# Substitutions in a nanobody against a cyclic nucleotide-binding domain

The surface this nanobody covers is a patch of β-strands and their neighbouring loops on a cyclic nucleotide-binding domain-containing protein from Syntrophobacteraceae. The strands present mostly hydrophobic or small side chains, while the loops offer backbone groups for hydrogen bonding. Nothing here is measured in a lab: the structures are predicted, and each effect is judged from a computed assessment of the interface.

Target sequence: MIHSEELRQSPFLADFTESDIAHLAQIALPTRWRPGEAIFSARSPAKYLYILKSGSILLCFPNGRSFVVREPGQLLGWSSLVSPFHYTATGLCLTESTLFQFPNSELYKLFQMDAGLGQRVMQKIAAIMQERKPYRTREIRA

Starting nanobody: DVQLVESGGGLVQPGGSLRLSCAASESISGVIFMAWYRQGPGEQRELVAVILKNGTTYYADSVKGRFTISRDNAKNMVYLLMSNLRPEDTAVYYCNRENKPPWGQGTQVTVSS

In silico complex, binder last:
């Protein structure tokens, strides 16, 4: 659905093979969001994983904390692949933003066909969770 | 369903001030963020200001330094203090919680010389 080269710049995918990137690119859907739109809501079922292409997204947590994601290639919505599969924050667009959207159902189909790719993706998510540990909750660590 | 009622709009000269109010029918103390949006004639609704549960605020560049959002959780009220108003601030102003329905009727602000 998008060209593989659009995903290659993501730090999340830096050590993935060209085959891995090509399979992810076939699932990815480009989406455009206006300032003030919520891309996903805290406590809602998490159906999508996102990679930021451009723009600025405010992650708003139930405890009142917030974090701005503005670097291209950053991952949003890892909760779509980790139990209990509910978003831990609301993602509010601060500026016009473009994100690559990955339906979790399509990702699971891909992982069933390629367990190695599934393990690599889940390892990256675990690293993101560890890296964001200072927020103290599993939802925030997403 | 929460109901949101905006008020405090009116006609004002450039450079003037208005204070908008938003009354919520349910508690807002647990709401992750409240926000003000506005919609000018023939335009799409745009974000003006955000206030999070812990009081942290964010503003659109066009209003930064002129507008102040606040919330009073005890009264279930959200406010927008607008100062140094300009003709381009003319719009219907809506408050909303977490960018979710329902939306209120809004309150009209008209800035004209």
């Amino acid at each position: 659905m998008i060209h593989s080269e659009e995903l290659r710049q993501s730090p999340f995918l830096a050590d993935f093979t060209e085959s891995d990137i090509a399979h992810l690119a076939q699932i990815a859907l480009p989406t455009r969001w206006r300032p003030g739109e919520a891309i996903f809501s805290a406590r809602s079922p998490a159906k999508y994983l996102y990679i930021l292409k451009s723009g600025s997204i405010l992650l708003c947590f139930p405890n009142g904390r917030s974090f701005v994601v503005r670097e291209p290639g950053q991952l949003l919505g890892w909760s779509s692949l980790v139990s209990p599969f509910h978003y831990t924050a609301t993602g509010l667009c601060l500026t016009e933003s473009t994100l690559f959207q990955f339906p979790n159902s399509e990702l699971y189909k891909l992982f069933q066909m390629d367990a190695g790719l599934g393990q690599r993706v889940m390892q990256k998510i675990a690293a993101i969770m560890q890296e964001r540990k200072p927020y103290r909750t599993r939802e925030i660590r997403a | 369903d929460v109901q949101l009622v905006e008020s405090g709009g009116g006609l004002v000269q450039p450079g003037g001030s208005l204070r908008l109010s938003c009354a919520a029918s349910e508690s807002i103390s647990g709401v992750i963020f409240m926000a003000w949006y506005r919609q000018g004639p023939g335009e799409q609704r745009e974000l003006v200001a955000v206030i999070l549960k812990n009081g942290t605020t964010y503003y659109a560049d066009s209003v930064k330094g002129r507008f102040t959002i606040s919330r009073d959780n005890a009264k279930n009220m959200v406010y927008l203090l607008m100062s140094n108003l300009r003709p381009e601030d003319t719009a219907v102003y809506y408050c909303n919680r977490e960018n979710k329905p329902p939306w209120g009727q809004g309150t009209q602000v008209t800035v004209s010389s």

Residues are numbered sequentially along each chain, not by an antibody scheme.

In the starting model, the binder's CDR1 residues I32 and F33 meet the target's C60, with I32 also reaching P62 and F33 reaching L92. In CDR2, V50 lies against the target's L92, L52 against C60 and S66, and Y58 against L58 and V68, with a hydrogen bond to S66. The binder's K53 and N54 hydrogen-bond to the target backbone at P62 and G64, respectively.

A second stretch of the target, R34 to A38, is met by framework residues Y37, Q44 and L47 and by N99 of CDR3. Each variant below makes one substitution in the running best and is compared with it.

## V31->I

V31->I, in CDR1, leaves the ranking essentially unchanged. Neither valine nor isoleucine makes a lasting contact with the target, so the extra carbon seems to have nothing to pack against. The starting design remains the running best.

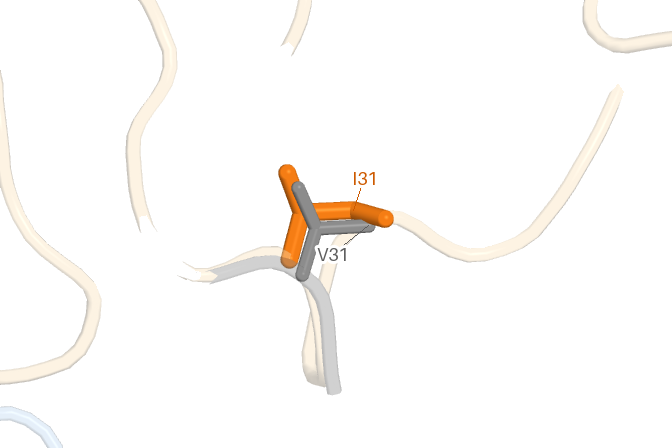
V31->I, with the old side chain in gray and the new one in orange; target residues, blue in these close-ups, are too distant to be drawn here. The close-ups each come from a single predicted structure, whose polar contacts are dashed; the text goes by what most predictions agree on, which may be fewer bonds.

## I32->L

The predicted effect of I32->L, also in CDR1, is negative. Isoleucine rests on the target's C60 and P62, whereas the leucine variant cannot be placed on the target with confidence. The two side chains are isomers that branch at different carbons, which suggests that shape matters here, although there is no reliable pose to show how. I32 stays.

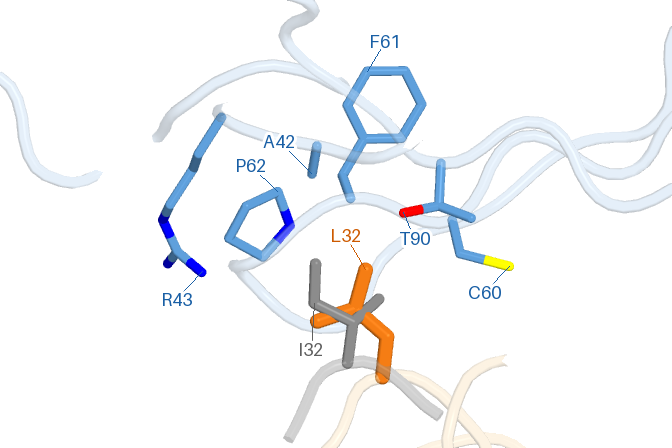
I32->L beside the target's C60, F61 and P62, with A42, R43 and T90 also drawn.

## N54->G

With N54->G in CDR2, the design ranks far higher. Asparagine lies against the target's G64 and hydrogen-bonds to its backbone; glycine only grazes that residue.

Losing a hydrogen bond does not explain a gain. One possibility is that glycine, which can adopt backbone angles that are difficult for other residues, lets the CDR2 turn settle more comfortably beside the target. This variant becomes the running best.

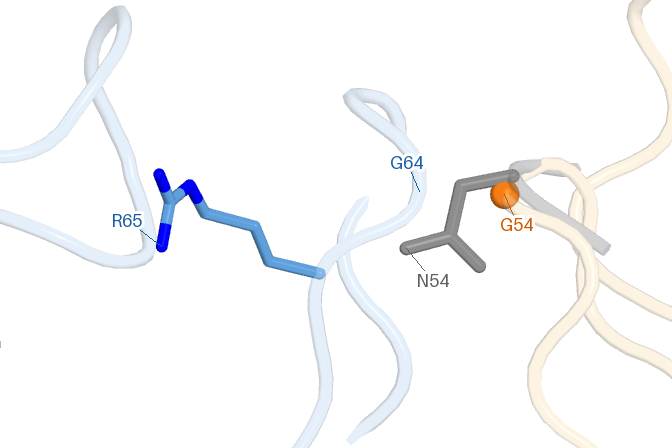
N54->G next to the target's G64 and R65.

## N99->G

N99->G, in CDR3, is predicted to strengthen binding. The asparagine hydrogen-bonds to the target backbone at G36 and A38 and leans on E37 and A38, while glycine keeps no consistent contact.

Again, the contacts alone do not account for the result. A polar side chain must give up bonds to water to enter an interface, and this one may not repay that cost, or it may constrain the loop. The running best now carries G54 and G99.

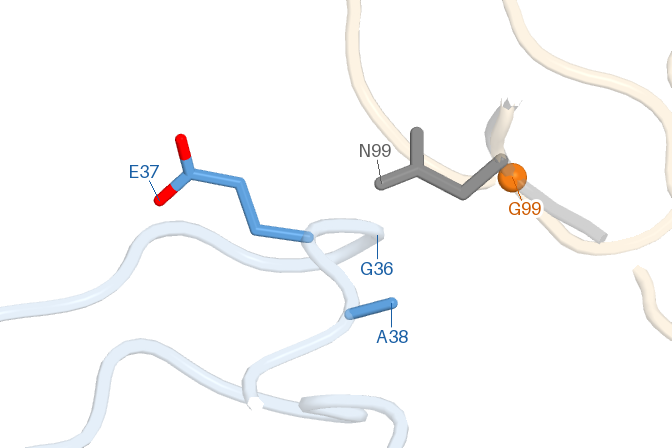
N99->G alongside the target's G36, E37 and A38.

## L52->W

The variant with L52->W in CDR2 ranks lower. Leucine sits on the target's C60 and S66. Tryptophan keeps both contacts, adds G64 and forms a hydrogen bond to the backbone of F61, but the whole binder shifts.

In the new pose, the binder's I32 leaves C60, and Q44 loses its hydrogen bond and packing with the target's R34. The binder's F33 and Q44 pick up T90 and P35, respectively, but K53 comes near the target's R43, bringing two positive charges together. The large ring appears to gain local contacts at the expense of the wider fit. L52 is retained.

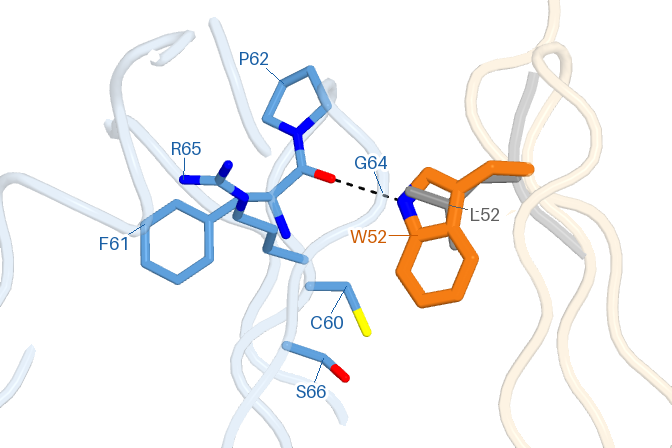
L52->W, with the old binder laid onto the new pose, near the target's C60, F61, G64 and S66.

## I32->L with G54 and G99 in place

Made in the running best with its two glycines, I32->L again has a negative predicted effect. This time there is a pose to inspect: leucine touches the target's C60 and P62, as isoleucine does, and adds F61, while the binder's L52 gains the target's L58.

The added contacts do not explain the decline. Seeing it in two backgrounds supports the inference that isoleucine's shape suits this site better, and I32 is kept.

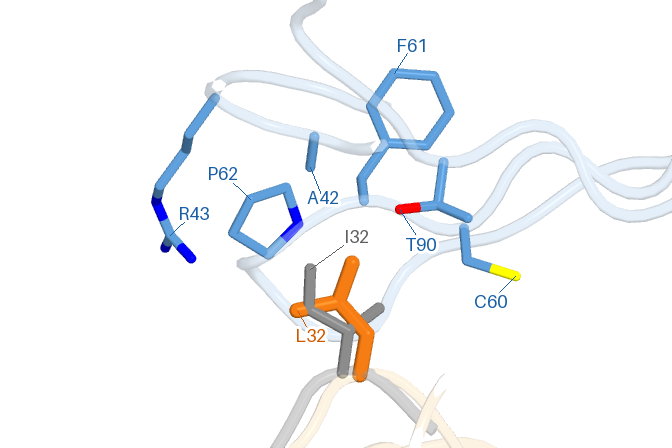
I32->L in the glycine-bearing design, beside the target's C60, F61 and P62.

## E98->I

E98->I, in CDR3, has a neutral predicted effect. Both glutamate and isoleucine only brush the target's A38. Elsewhere, the binder's G99 gains a backbone-to-backbone hydrogen bond with A38, and F33 loses contact with the target's C60. These changes may offset each other, and position 98 seems too peripheral for its charge to matter much. E98 stays.

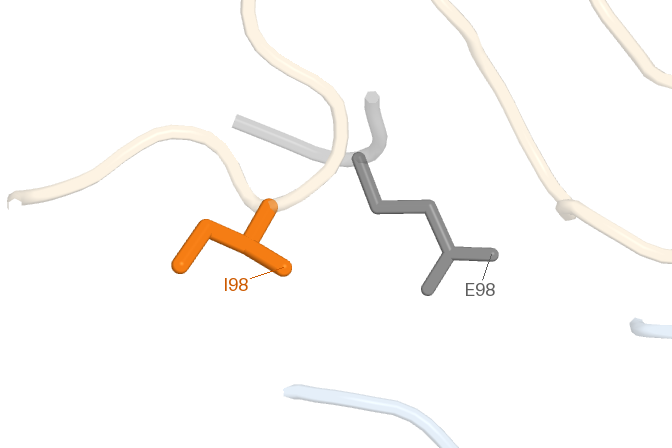
E98->I, with no target residue near enough to be drawn.

## Y58->H

After Y58->H in CDR2, the design ranks about level with the running best. Tyrosine now spans the target's L58, V68 and L94 and hydrogen-bonds to S66. The smaller histidine ring holds on to L58 and L94 but gives up V68 and the hydrogen bond. Those two interactions therefore look dispensable in this background, at least while a flat ring remains. Y58 is retained.

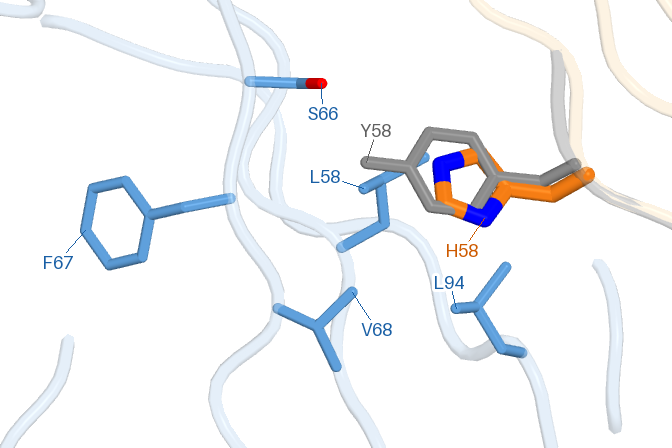
Y58->H facing the target's L58, S66, V68 and L94.

## L52->Y

L52->Y is predicted to weaken binding greatly. Leucine's packing on the target's C60 and S66 gives way to a model with no trustworthy pose. A rigid aromatic ring may be hard to accommodate against these strands, but size alone is not the explanation, since the larger tryptophan costs less. The running best is unchanged.

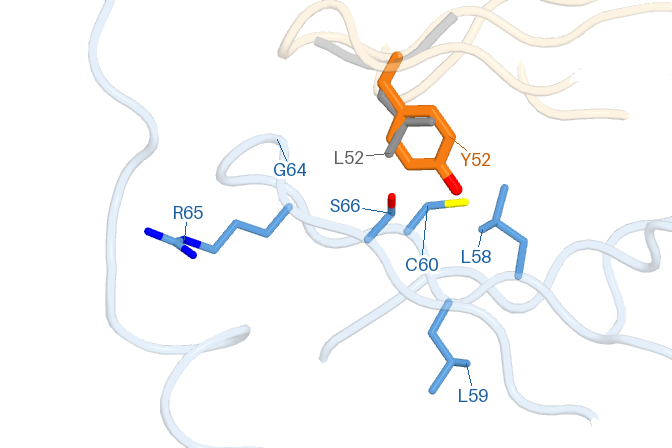
L52->Y near the target's L58, C60, G64 and S66.

## L52->Q

For L52->Q, the predicted effect is negative. Glutamine hydrogen-bonds to the target's S66 and touches L58, but loses leucine's packing on C60 and S66. A cysteine side chain is fairly nonpolar, so covering C60 with hydrocarbon is probably worth more than the new polar bond. Leucine stays.

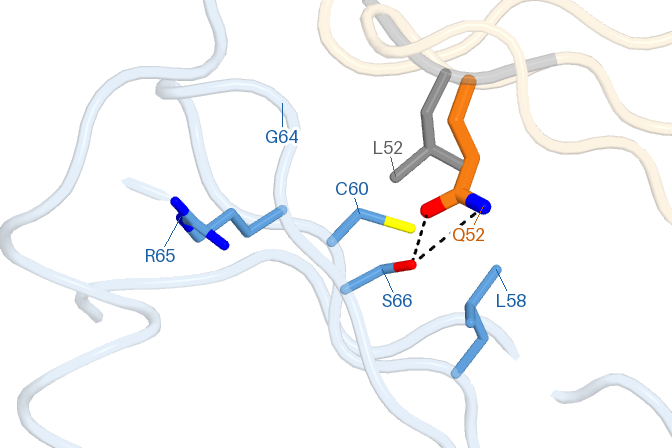
L52->Q among the target's L58, C60 and S66.

## L52->F

L52->F ranks far lower than the running best. Where leucine rests on the target's C60 and S66, phenylalanine leaves the binder's placement uncertain. It is tyrosine without the hydroxyl, so their shared result points to the ring as the likely difficulty. The substitution is dropped.

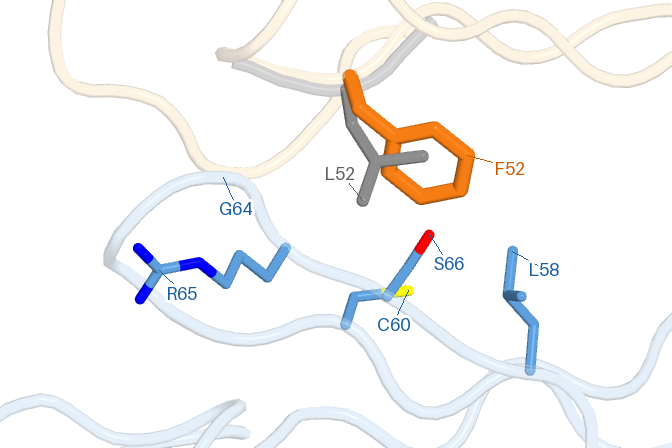
L52->F near the target's L58, C60, G64 and S66.

## I32->F

The predicted effect of I32->F in CDR1 is strongly negative. Isoleucine fits against the target's C60 and P62, but no dependable pose emerges with phenylalanine. Taken with the leucine variants, this suggests a site that prefers a compact side chain branched close to the backbone. I32 remains.

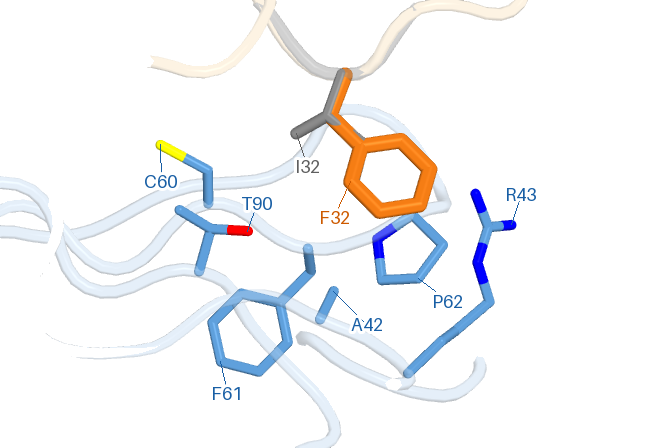
I32->F beside the target's C60, F61, P62 and T90.

## L52->I

L52->I makes no appreciable difference to the ranking. Isoleucine preserves leucine's contacts with the target's C60 and S66 and adds G64. Exchanging these isomers is unfavorable at binder position 32 but tolerated here, so position 52 seems less particular about branching, provided the side chain is aliphatic. The running best keeps leucine.

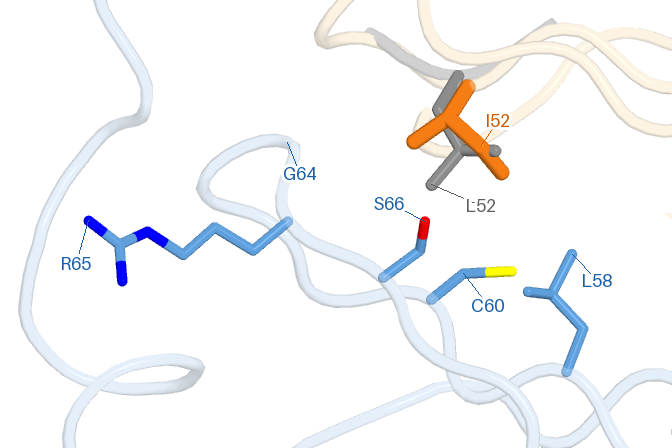
L52->I against the target's C60, G64 and S66.

## L52->M

With L52->M, the predicted effect is positive. Methionine keeps the contacts with the target's C60 and S66 and extends to G64. Nearby, the binder's Y58 gains packing on S66, while V50 loses the target's L92.

Isoleucine also reaches G64 without a benefit, so that contact is unlikely to be the whole reason. More plausibly, methionine's unbranched, flexible and nonpolar side chain follows the surface in a way that branched chains and rings cannot. M52 joins G54 and G99 in the running best.

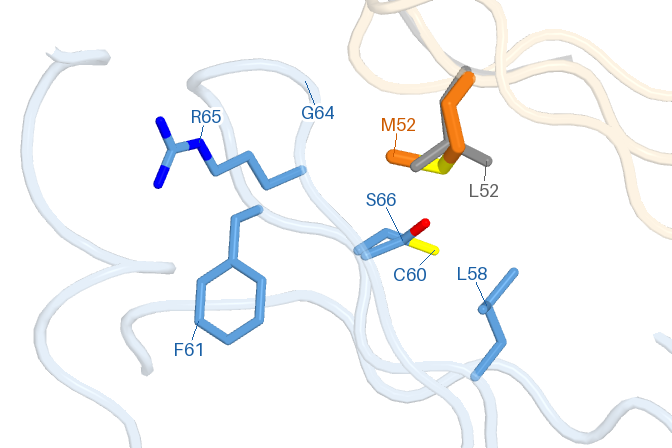
L52->M against the target's C60, G64 and S66.

## Y58->I

Y58->I is predicted to weaken binding. Tyrosine covers the target's L58, S66, V68 and L94 and hydrogen-bonds to S66, while isoleucine reaches only L58 and L94.

Histidine keeps the same two partners with no clear penalty, so a flat ring may suit this surface better than a branched chain. However, histidine was tested alongside L52, and tyrosine's added packing on S66 alongside M52 may leave more to lose. Y58 is kept.

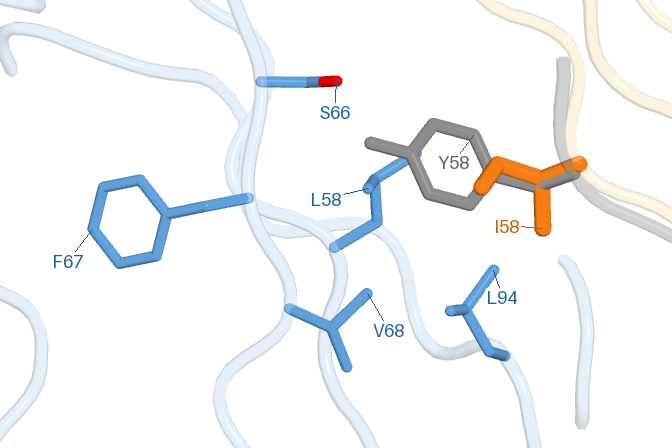
Y58->I facing the target's L58, S66, V68 and L94.

## M52->S

M52->S sends the design far lower in the ranking. Methionine lies across the target's C60, G64 and S66, whereas serine misses C60 and only skims the other two. The binder's Y58 also loses its packing on S66.

The binder's V50 regains the target's L92, and G54 forms a backbone-to-backbone hydrogen bond with G64, but these do not compensate. As with glutamine, the likely cost is the loss of nonpolar contact with C60. M52 stays.

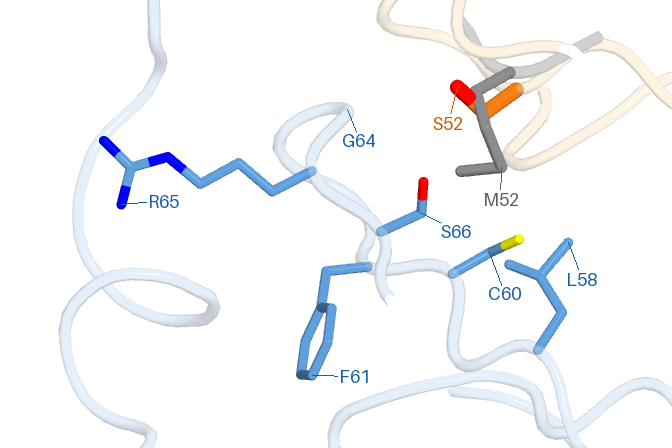
M52->S near the target's C60, G64 and S66.

## The resulting design

The best design overall carries L52->M, N54->G and N99->G. It ranks far higher than the starting nanobody, and its interface is predicted with confidence.

Final sequence: DVQLVESGGGLVQPGGSLRLSCAASESISGVIFMAWYRQGPGEQRELVAVIMKGGTTYYADSVKGRFTISRDNAKNMVYLLMSNLRPEDTAVYYCNREGKPPWGQGTQVTVSS

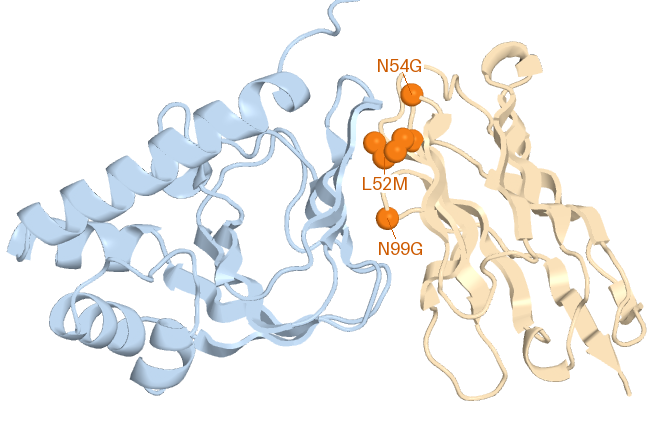
The whole final complex, with the target in pale blue, the binder in pale orange and the side chains that differ from the start as orange spheres.

## What this target wants from a binder

The predictions favor nonpolar packing around the target's C60, supplied by the binder's I32, F33 and M52. At position 32, isoleucine is preferred over leucine and phenylalanine. Position 52 does best with flexible methionine and accepts leucine or isoleucine, while the aromatic and polar residues tried there are all predicted to weaken binding.

At binder position 58, the models favor a ring over the target's L58 and L94: tyrosine serves well, histidine is tolerated in the background tested, and isoleucine ranks lower. At positions 54 and 99 they favor glycine over asparagine, even at the cost of hydrogen bonds. The substitutions tried at 31 and 98 make little difference.

The modelled interface also rests on the binder's K53 at the target's P62 and G64, and on framework residues Y37, Q44 and L47 along the target's R34 to G36. Like F33, these are never varied, so their best side chains remain unknown. Overall, the predictions favor a close fit that preserves the pose, and they count against bulky rings near C60 or trading its nonpolar cover for a hydrogen bond.